Design review of a minibinder against a Bacillota flavodoxin domain-containing protein

A phenylalanine set in a loop is the landmark of this site on the target, a flavodoxin domain-containing protein from Bacillota. Near it runs a target helix that mixes hydrophobic side chains with lysines. The binder is a largely helical miniprotein of 84 residues. All structures and binding outcomes described here are computed, and none has been measured.

Target sequence: MVIVYKSNSGYTKEYAKLLSDALDVPAYSIDYLPEVHKGKDILFLGWVFAGSVVGYKKAAKLCNVRCVCAVGMGPPMSELVPGFRAKMSIPAGVEVFYLQGGFDINKLKGPMKLIMKIKVKEIAGRFAGKTDLSPEEQATLNMTSVGDSCVSLENLAPVIDWYKKN

Starting binder sequence: SKEEDRAALAELKSLKDQLLVVVEENDGDGGGEDAEDGEDTEEEVAAKFDPAVVRRMRRLIRQILDVMFSNPVARKVANRLYDF

Computed backbone of the complex, before any changes:
């Protein structure tokens, strides 16, 4: 079994590297996956956007996905994994984990960077001239702020335990 | 009302799905490399894309924010995911 990942801002790649080192299993970007690994069992890591795990459908088309690690910006919540399963029709036999990564607009690449730059500019414009934001308005504004990285080996413990039992 | 909240959540989901399609169709555009310059402006980043794609992204993002600013339930859902 090998590790396959799709990363944008680097947090998913960091998790893939930590997991690769912990399991002594090579990790590959899905964009540069060697032909010899196509059709084989993989552990997939992808980043969360719009309730989906980016890259999962391509990974499932190319390989036998045994496990999905969804890397997102926000704290873990019990509804997240069931949501990913439903949205992407992930089979019950595939294990799904959520890992909190981080958010840094300066690390984003491609269309995702553009989306976040547009979002930040639009939110700033809508709050321009306001001096007293409601708690809900402040929460929306806070989504545009850089967050600390939460990438850690400790967050991978359930994934490592799963791998050693399966 | 519950009907209004349900409609707002459905619209939010539809808009997010459309935005995801735009992201997937343009994956690899706007830089292509793992590294980017740090403090680019929205205009500088947008210049790297097809103007039609940029216009569609702006429209979708404005529509998503309109739903969030008009409906507290939709806002809470969007805020919990830390994305759209």
């Amino acid at each position: 079994m090998v590790i396959v990942y799709k990363s944008n801002s680097g947090y998913t790649k960091e998790y893939a590297k930590l997991l690769s080192d912990a399991l002594d299993v090579p990790a590959y970007s899905i964009d540069y996956l060697p032909e010899v690994h196509k059709g084989k069992d993989i552990l997939f890591l992808g980043w969360v956007f719009a309730g989906s795990v980016v890259g999962y459908k391509k990974a499932a088309k190319l390989c036998n996905v045994r496990c999905v690690c969804a890397v997102g910006m926000g704290p873990p919540m019990s509804e997240l994994v069931p949501g990913f399963r439903a949205k992407m029709s992930i089979p019950a036999g595939v294990e799904v984990f959520y890992l909190q990564g981080g958010f840094d607009i300066n690390k984003l690449k491609g269309p995702m960077k553009l989306i976040m730059k547009i979002k930040v500019k639009e939110i700033a414009g809508r709050f321009a001239g306001k001096t007293d934001l409601s708690p809900e308005e402040q929460a929306t504004l806070n989504m545009t702020s850089v967050g600390d990285s939460c990438v850690s080996l400790e967050n991978l413990a359930p994934v490592i335990d799963w791998y050693k039992k399966n | 009302s519950k009907e209004e909240d349900r409609a707002a959540l459905a619209e939010l989901k539809s808009l997010k799905d459309q935005l995801l399609v735009v992201v997937e169709e343009n994956d690899g555009d706007g830089g292509g490399e793992d590294a980017e310059d740090g403090e680019d402006t929205e205009e500088e980043v947008a210049a790297k894309f097809d103007p039609a794609v940029v216009r569609r992204m702006r429209r979708l993002i404005r529509q998503i924010l309109d739903v969030m600013f008009s409906n507290p339930v939709a806002r809470k859902v969007a805020n919990r995911l830390y994305d759209f």

In the starting model, the binder's first helix lies against that phenylalanine, target F49. Its second and third helices follow the target from P111 to F127, and its fourth reaches target M77 and E136. Each mutation is made in the binder and judged against the parent, meaning the best design up to that point.

Against the parent, R80E is predicted to leave binding about unchanged. In the fourth helix, the arginine rests on target M77 and forms a salt bridge with target E79. Glutamate gives up the bridge and only grazes the methionine. Since even a charge reversal is tolerated, this ion pair probably contributes little. The starting design remains the parent.

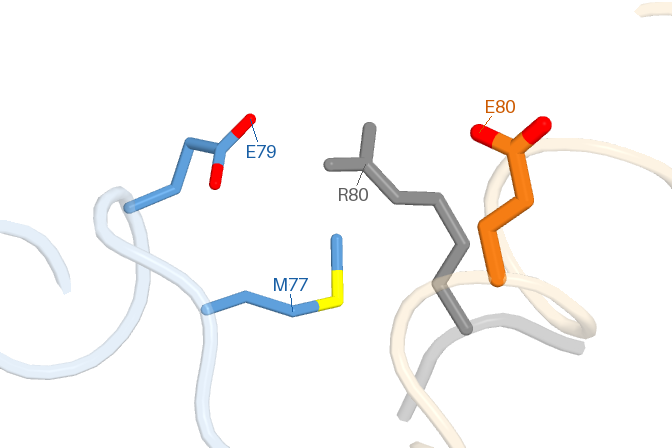
R80E beside target M77 and E79, with the old side chain in gray, the new one in orange and target residues in blue. Each close-up shows one of several predicted models, with close polar atoms joined by dashes; the text counts only contacts that most of the models share.

With E39N, the modelled hold on the target is neither tighter nor looser. E39, in the long loop after the binder's first helix, hydrogen bonds to target N106. The shorter, neutral asparagine only brushes target N106 and K117, and binder D83 comes off target F49. A loop hydrogen bond that water can replace may be worth little. The mutation is not kept.

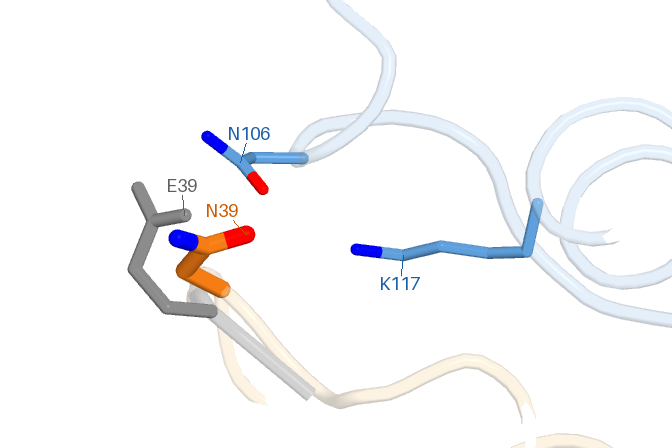
E39N with target N106 and K117.

When F84D is introduced into the parent, predicted binding declines sharply. The binder's terminal phenylalanine lies against target I115 and K119, whereas aspartate finds no lasting partner. The pose shifts: binder R62 loses its backbone hydrogen bond with target R126 and binder Y82 leaves target G74, although binder L65 gains target K119. The ring likely anchors the chain end on a nonpolar surface that a small, charged group cannot cover. F84 stays.

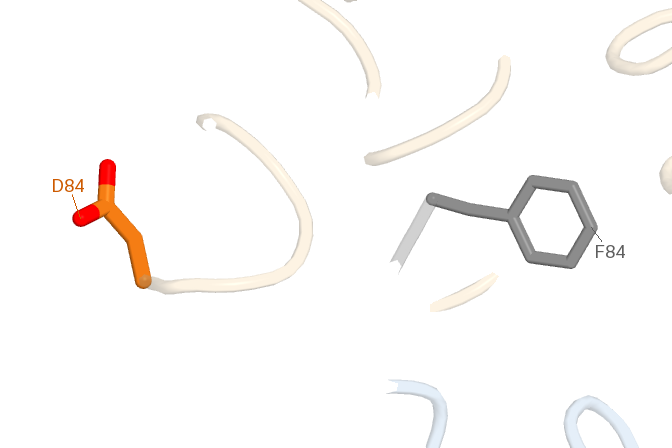
F84D in close-up, with the parent laid onto the mutant's pose.

The R75M mutant is predicted to bind more strongly than its parent. Arginine at this fourth-helix position lies against target E136, and methionine touches both E136 and its neighbour E137. Elsewhere, binder F84 gains target F49, while binder N26, E42 and V45 lose contact with target P111, K121 and K117, respectively. Arginine might seem the natural partner for glutamates, but it makes no salt bridge here, so a flexible, uncharged chain may fit their aliphatic stems at a lower desolvation cost. R75M is carried forward.

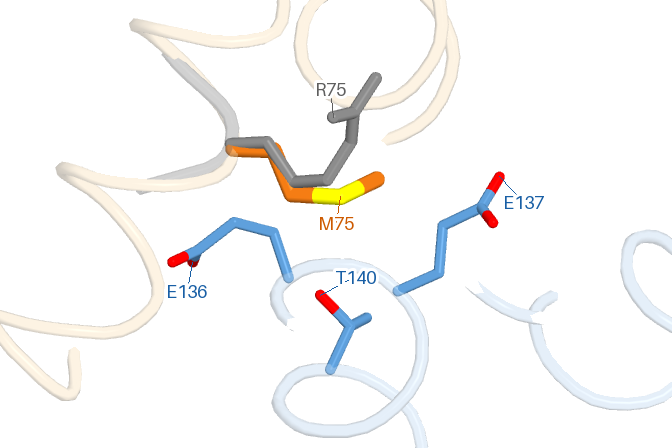
R75M with target E136, E137 and T140.

Computed engagement of the target improves with D29V. The aspartate, in the binder's long loop, has no stable contact, and valine only skims target G110 and P111. More changes around it: binder G31 forms a backbone-to-backbone hydrogen bond with target G110, binder E33 hydrogen bonds to target S29, and binder N26 returns to target P111. The uncharged, branched side chain may favor a loop shape that sits better on the target, though its own contacts do not explain the gain. The parent now carries R75M and D29V.

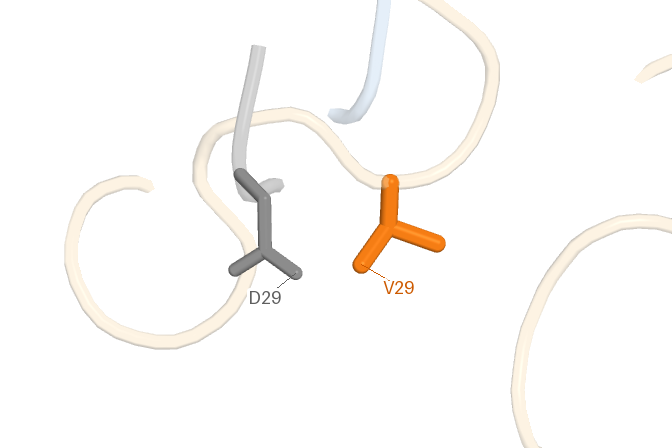
D29V in close-up, with the parent superimposed on the mutant's pose.

K76R is expected to leave the design about as good a binder as the parent. Lysine and arginine both lean on target E136 from the fourth helix, so charge and contact are conserved. Binder E33 loses its hydrogen bond to target S29 at no evident cost, which suggests that this bond is dispensable. K76 is retained.

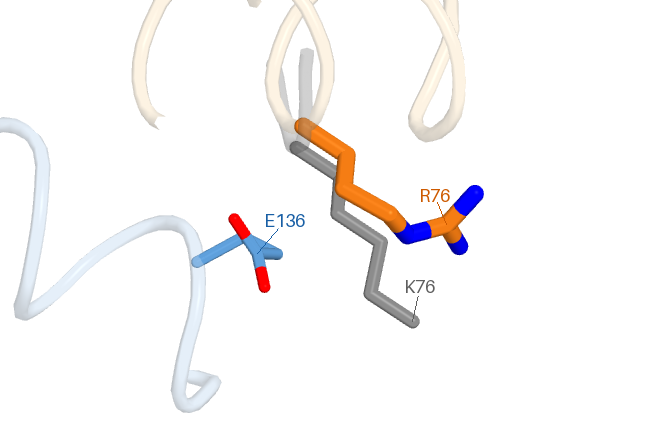
K76R with target E136.

The mutation E42D makes the predicted hold neither firmer nor weaker. Glutamate in the second helix lies across target K117 and I118. The shorter aspartate lets go of the isoleucine but forms a salt bridge with the lysine. Among other changes, binder E33 pairs with target K13, while binder A46 leaves target L114. New ion pairs may roughly offset lost packing, and the parent is unchanged.

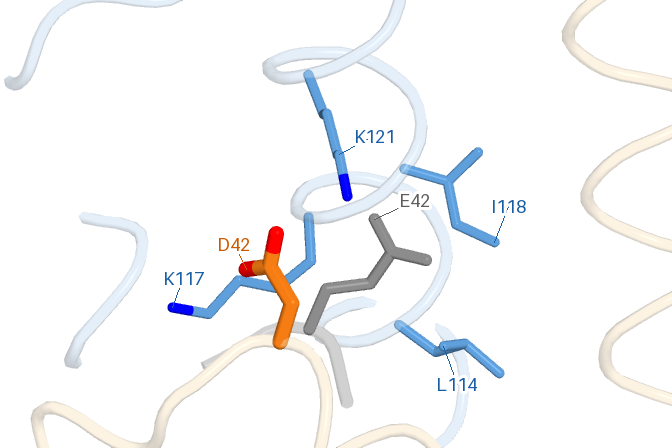
E42D with target L114, K117, I118 and K121.

When I61V enters the parent, modelled binding holds steady. From the third helix, isoleucine meets target I115, I118 and K119. Valine, one carbon smaller, keeps I118 and K119 but no longer reaches I115. Binder L19, M57 and F84 also cover that target residue, which may be why trimming this side chain is tolerated. I61 stays.

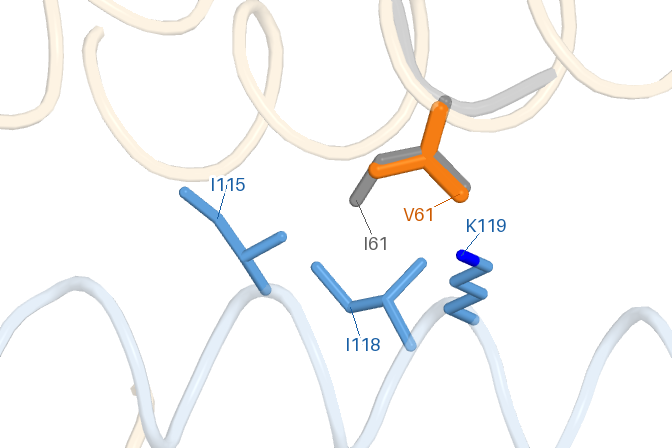
I61V with target I115, I118 and K119.

Built from the same parent, the F49R mutant is by far the weaker binder in the prediction. The binder's own F49, in the loop after its second helix, covers target G110, P111 and L114. Arginine keeps the glycine and proline but loses the leucine, and the hydrogen bonds from binder G31 and E33 to target G110 and S29 disappear. The likely cause is that a charged group replaces an aromatic ring on a nonpolar patch, where nothing repays its loss of water. The mutation is dropped.

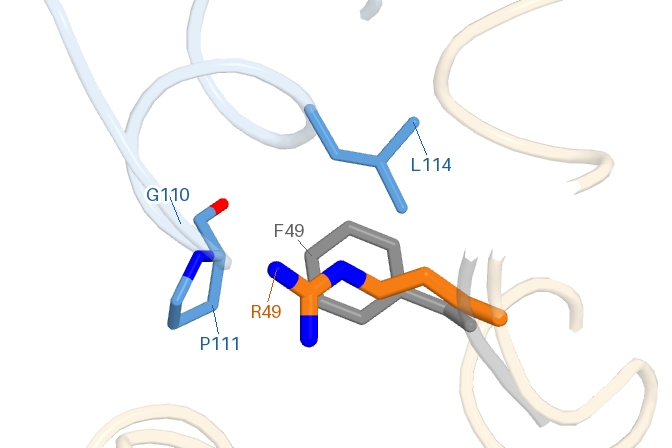
Binder F49R with target G110, P111 and L114.

For K16M, predicted engagement is comparable to the parent's. Lysine in the first helix touches target A50, and methionine extends to target F49 as well. Binder L20, however, moves from target F49 to A50, so the hydrophobic contact here seems mostly to be redistributed. The backbone bond between binder G31 and target G110 also goes, without a net penalty. K16 is kept.

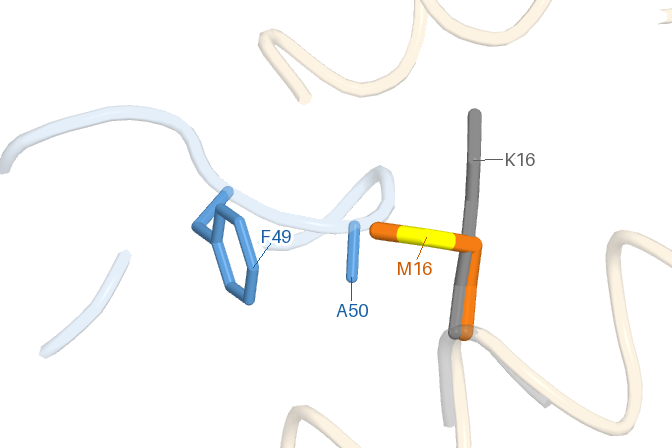
K16M with target F49 and A50.

Compared with the parent, K13R is predicted to make no real difference to binding. Binder K13, in the first helix, sits at the very edge of contact with target K87, and arginine makes no consistent contact at all. Exchanging one positive residue for another at the rim changes little, and the parent stands.

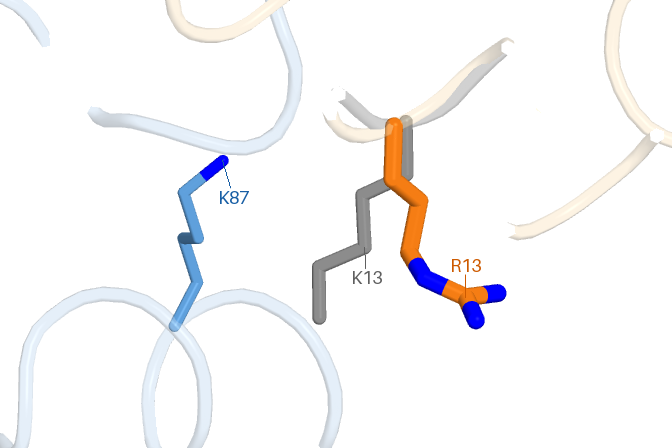
Binder K13R with target K87.

D27Y loosens the binder's computed hold on the target. At the start of the long loop, aspartate forms a salt bridge with target K6, despite lying near the like charge of target D31. Tyrosine removes that repulsion and rests against the lysine, but cannot pair with its charge. Binder N26 and G31 also lose their contacts with target P111 and G110. The salt bridge plausibly helps to position the loop, and D27 is retained.

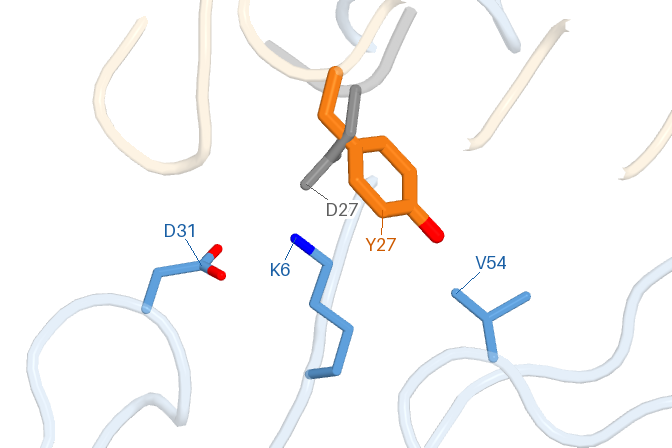
D27Y with target K6, D31 and V54.

With N26Y in place, predicted binding stays level. Asparagine at the end of the first helix sits against target P111, and tyrosine does the same. Binder V23 gains target W47, while binder E33 loses target S29. Aromatic rings often stack well on proline, but this one brings no apparent advantage and is not carried forward.

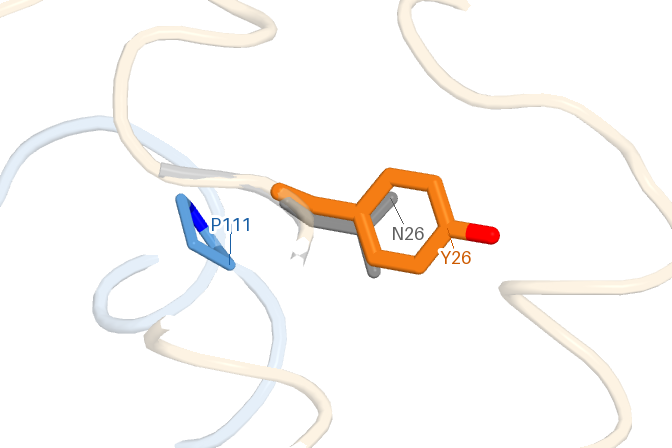
N26Y with target P111.

The V45A mutant is modelled as neither a stronger nor a weaker binder than the parent. Valine in the second helix contacts target K113 and L114, and alanine reaches only the leucine. Binder D40 picks up target K113, and binder F84 adds a backbone hydrogen bond with target K119, which may compensate for the smaller side chain. V45 stays.

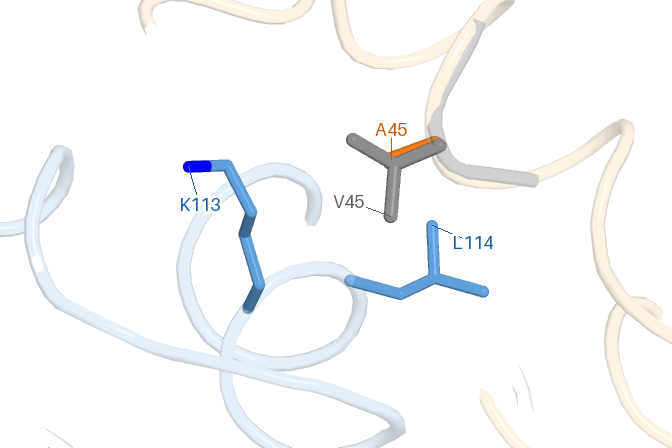
V45A with target K113 and L114.

Expected engagement of the target is much the same after E39D. In this parent, the loop glutamate rests against target N106, while aspartate makes only glancing contact with target N106 and K117. Together with E39N, this suggests that neither the length nor the charge of the side chain matters much. E39 is kept.

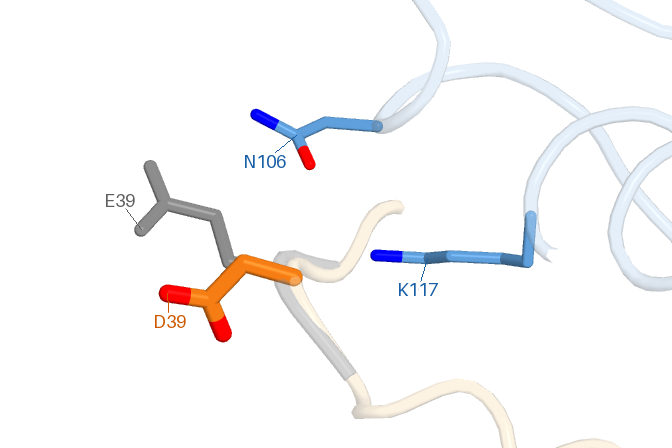
E39D with target N106 and K117.

R80K is predicted to leave affinity close to that of the parent. Lysine reproduces both the arginine's packing against target M77 and its salt bridge with target E79, though binder F84 slips off target I115. Glutamate is also tolerated at binder position 80, so the level result probably reflects an undemanding position more than a preserved bridge. The parent keeps R80.

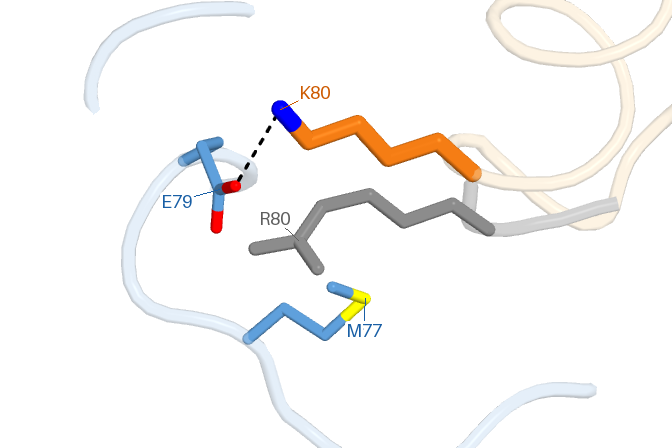
R80K with target M77 and E79.

L20F neither tightens nor loosens the modelled hold. Leucine in the first helix lies on target F49, and phenylalanine keeps that contact while spreading to target S52 and V54. Binder E33 loses its bond to target S29. The contacts do not show why the wider footprint brings no gain, and L20 stays.

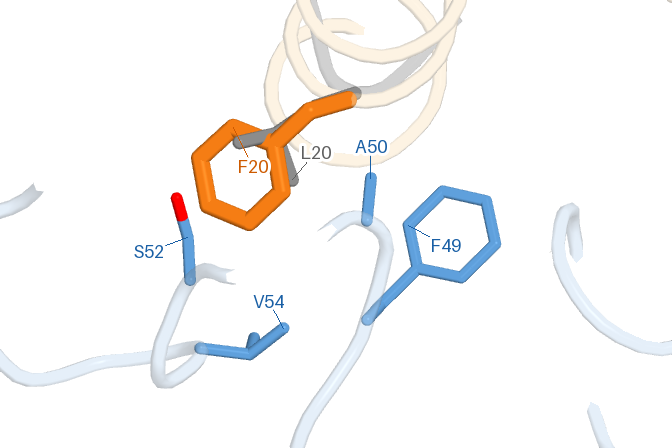
L20F with target F49, A50, S52 and V54.

The best design overall is the starting binder with R75M and D29V. It is predicted to bind far better than the start, and its interface is modelled with confidence.

Final binder sequence: SKEEDRAALAELKSLKDQLLVVVEENDGVGGGEDAEDGEDTEEEVAAKFDPAVVRRMRRLIRQILDVMFSNPVAMKVANRLYDF

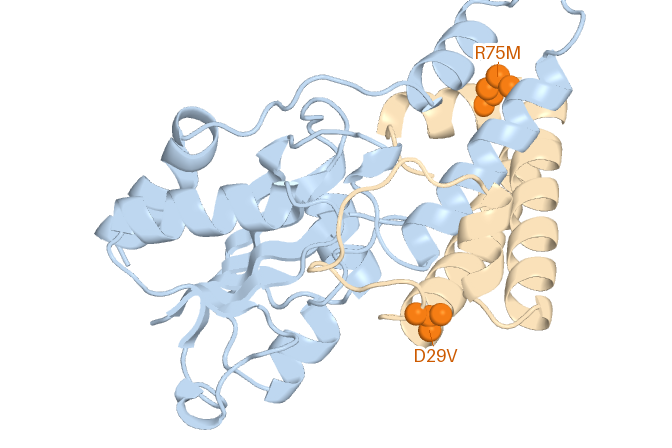
The whole final complex, with the target in pale blue, the binder in pale orange and the side chains changed by D29V and R75M as orange spheres.

The predictions favor a binder that covers the nonpolar surface of this target with hydrophobic side chains. Binder F49 belongs over target G110, P111 and L114, and binder F84 against target F49, I115 and K119. The charged replacements tried at these positions cause the largest predicted losses, and other hydrophobic residues are untested there. Around them, binder L19, L20 and V23 cover target F49, while binder M57, I61, L65 and F69 follow the target helix. Within that group, a larger hydrophobic residue at position 20 or a smaller one at 61 makes little difference.

Toward the edges, the predictions prefer methionine to arginine at binder position 75, beside target E136 and E137, and valine to aspartate at binder position 29. They also prefer aspartate to tyrosine at binder position 27, where it pairs with target K6, whereas position 80 accepts either charge. The mutations tried at binder positions 13, 16, 26, 39, 42, 45 and 76 offer no clear predicted gain, even where they add contacts. On this evidence, the changes to avoid are placing charge at the binder's aromatic anchors, F49 and F84, and trading its D27 salt bridge for bulk.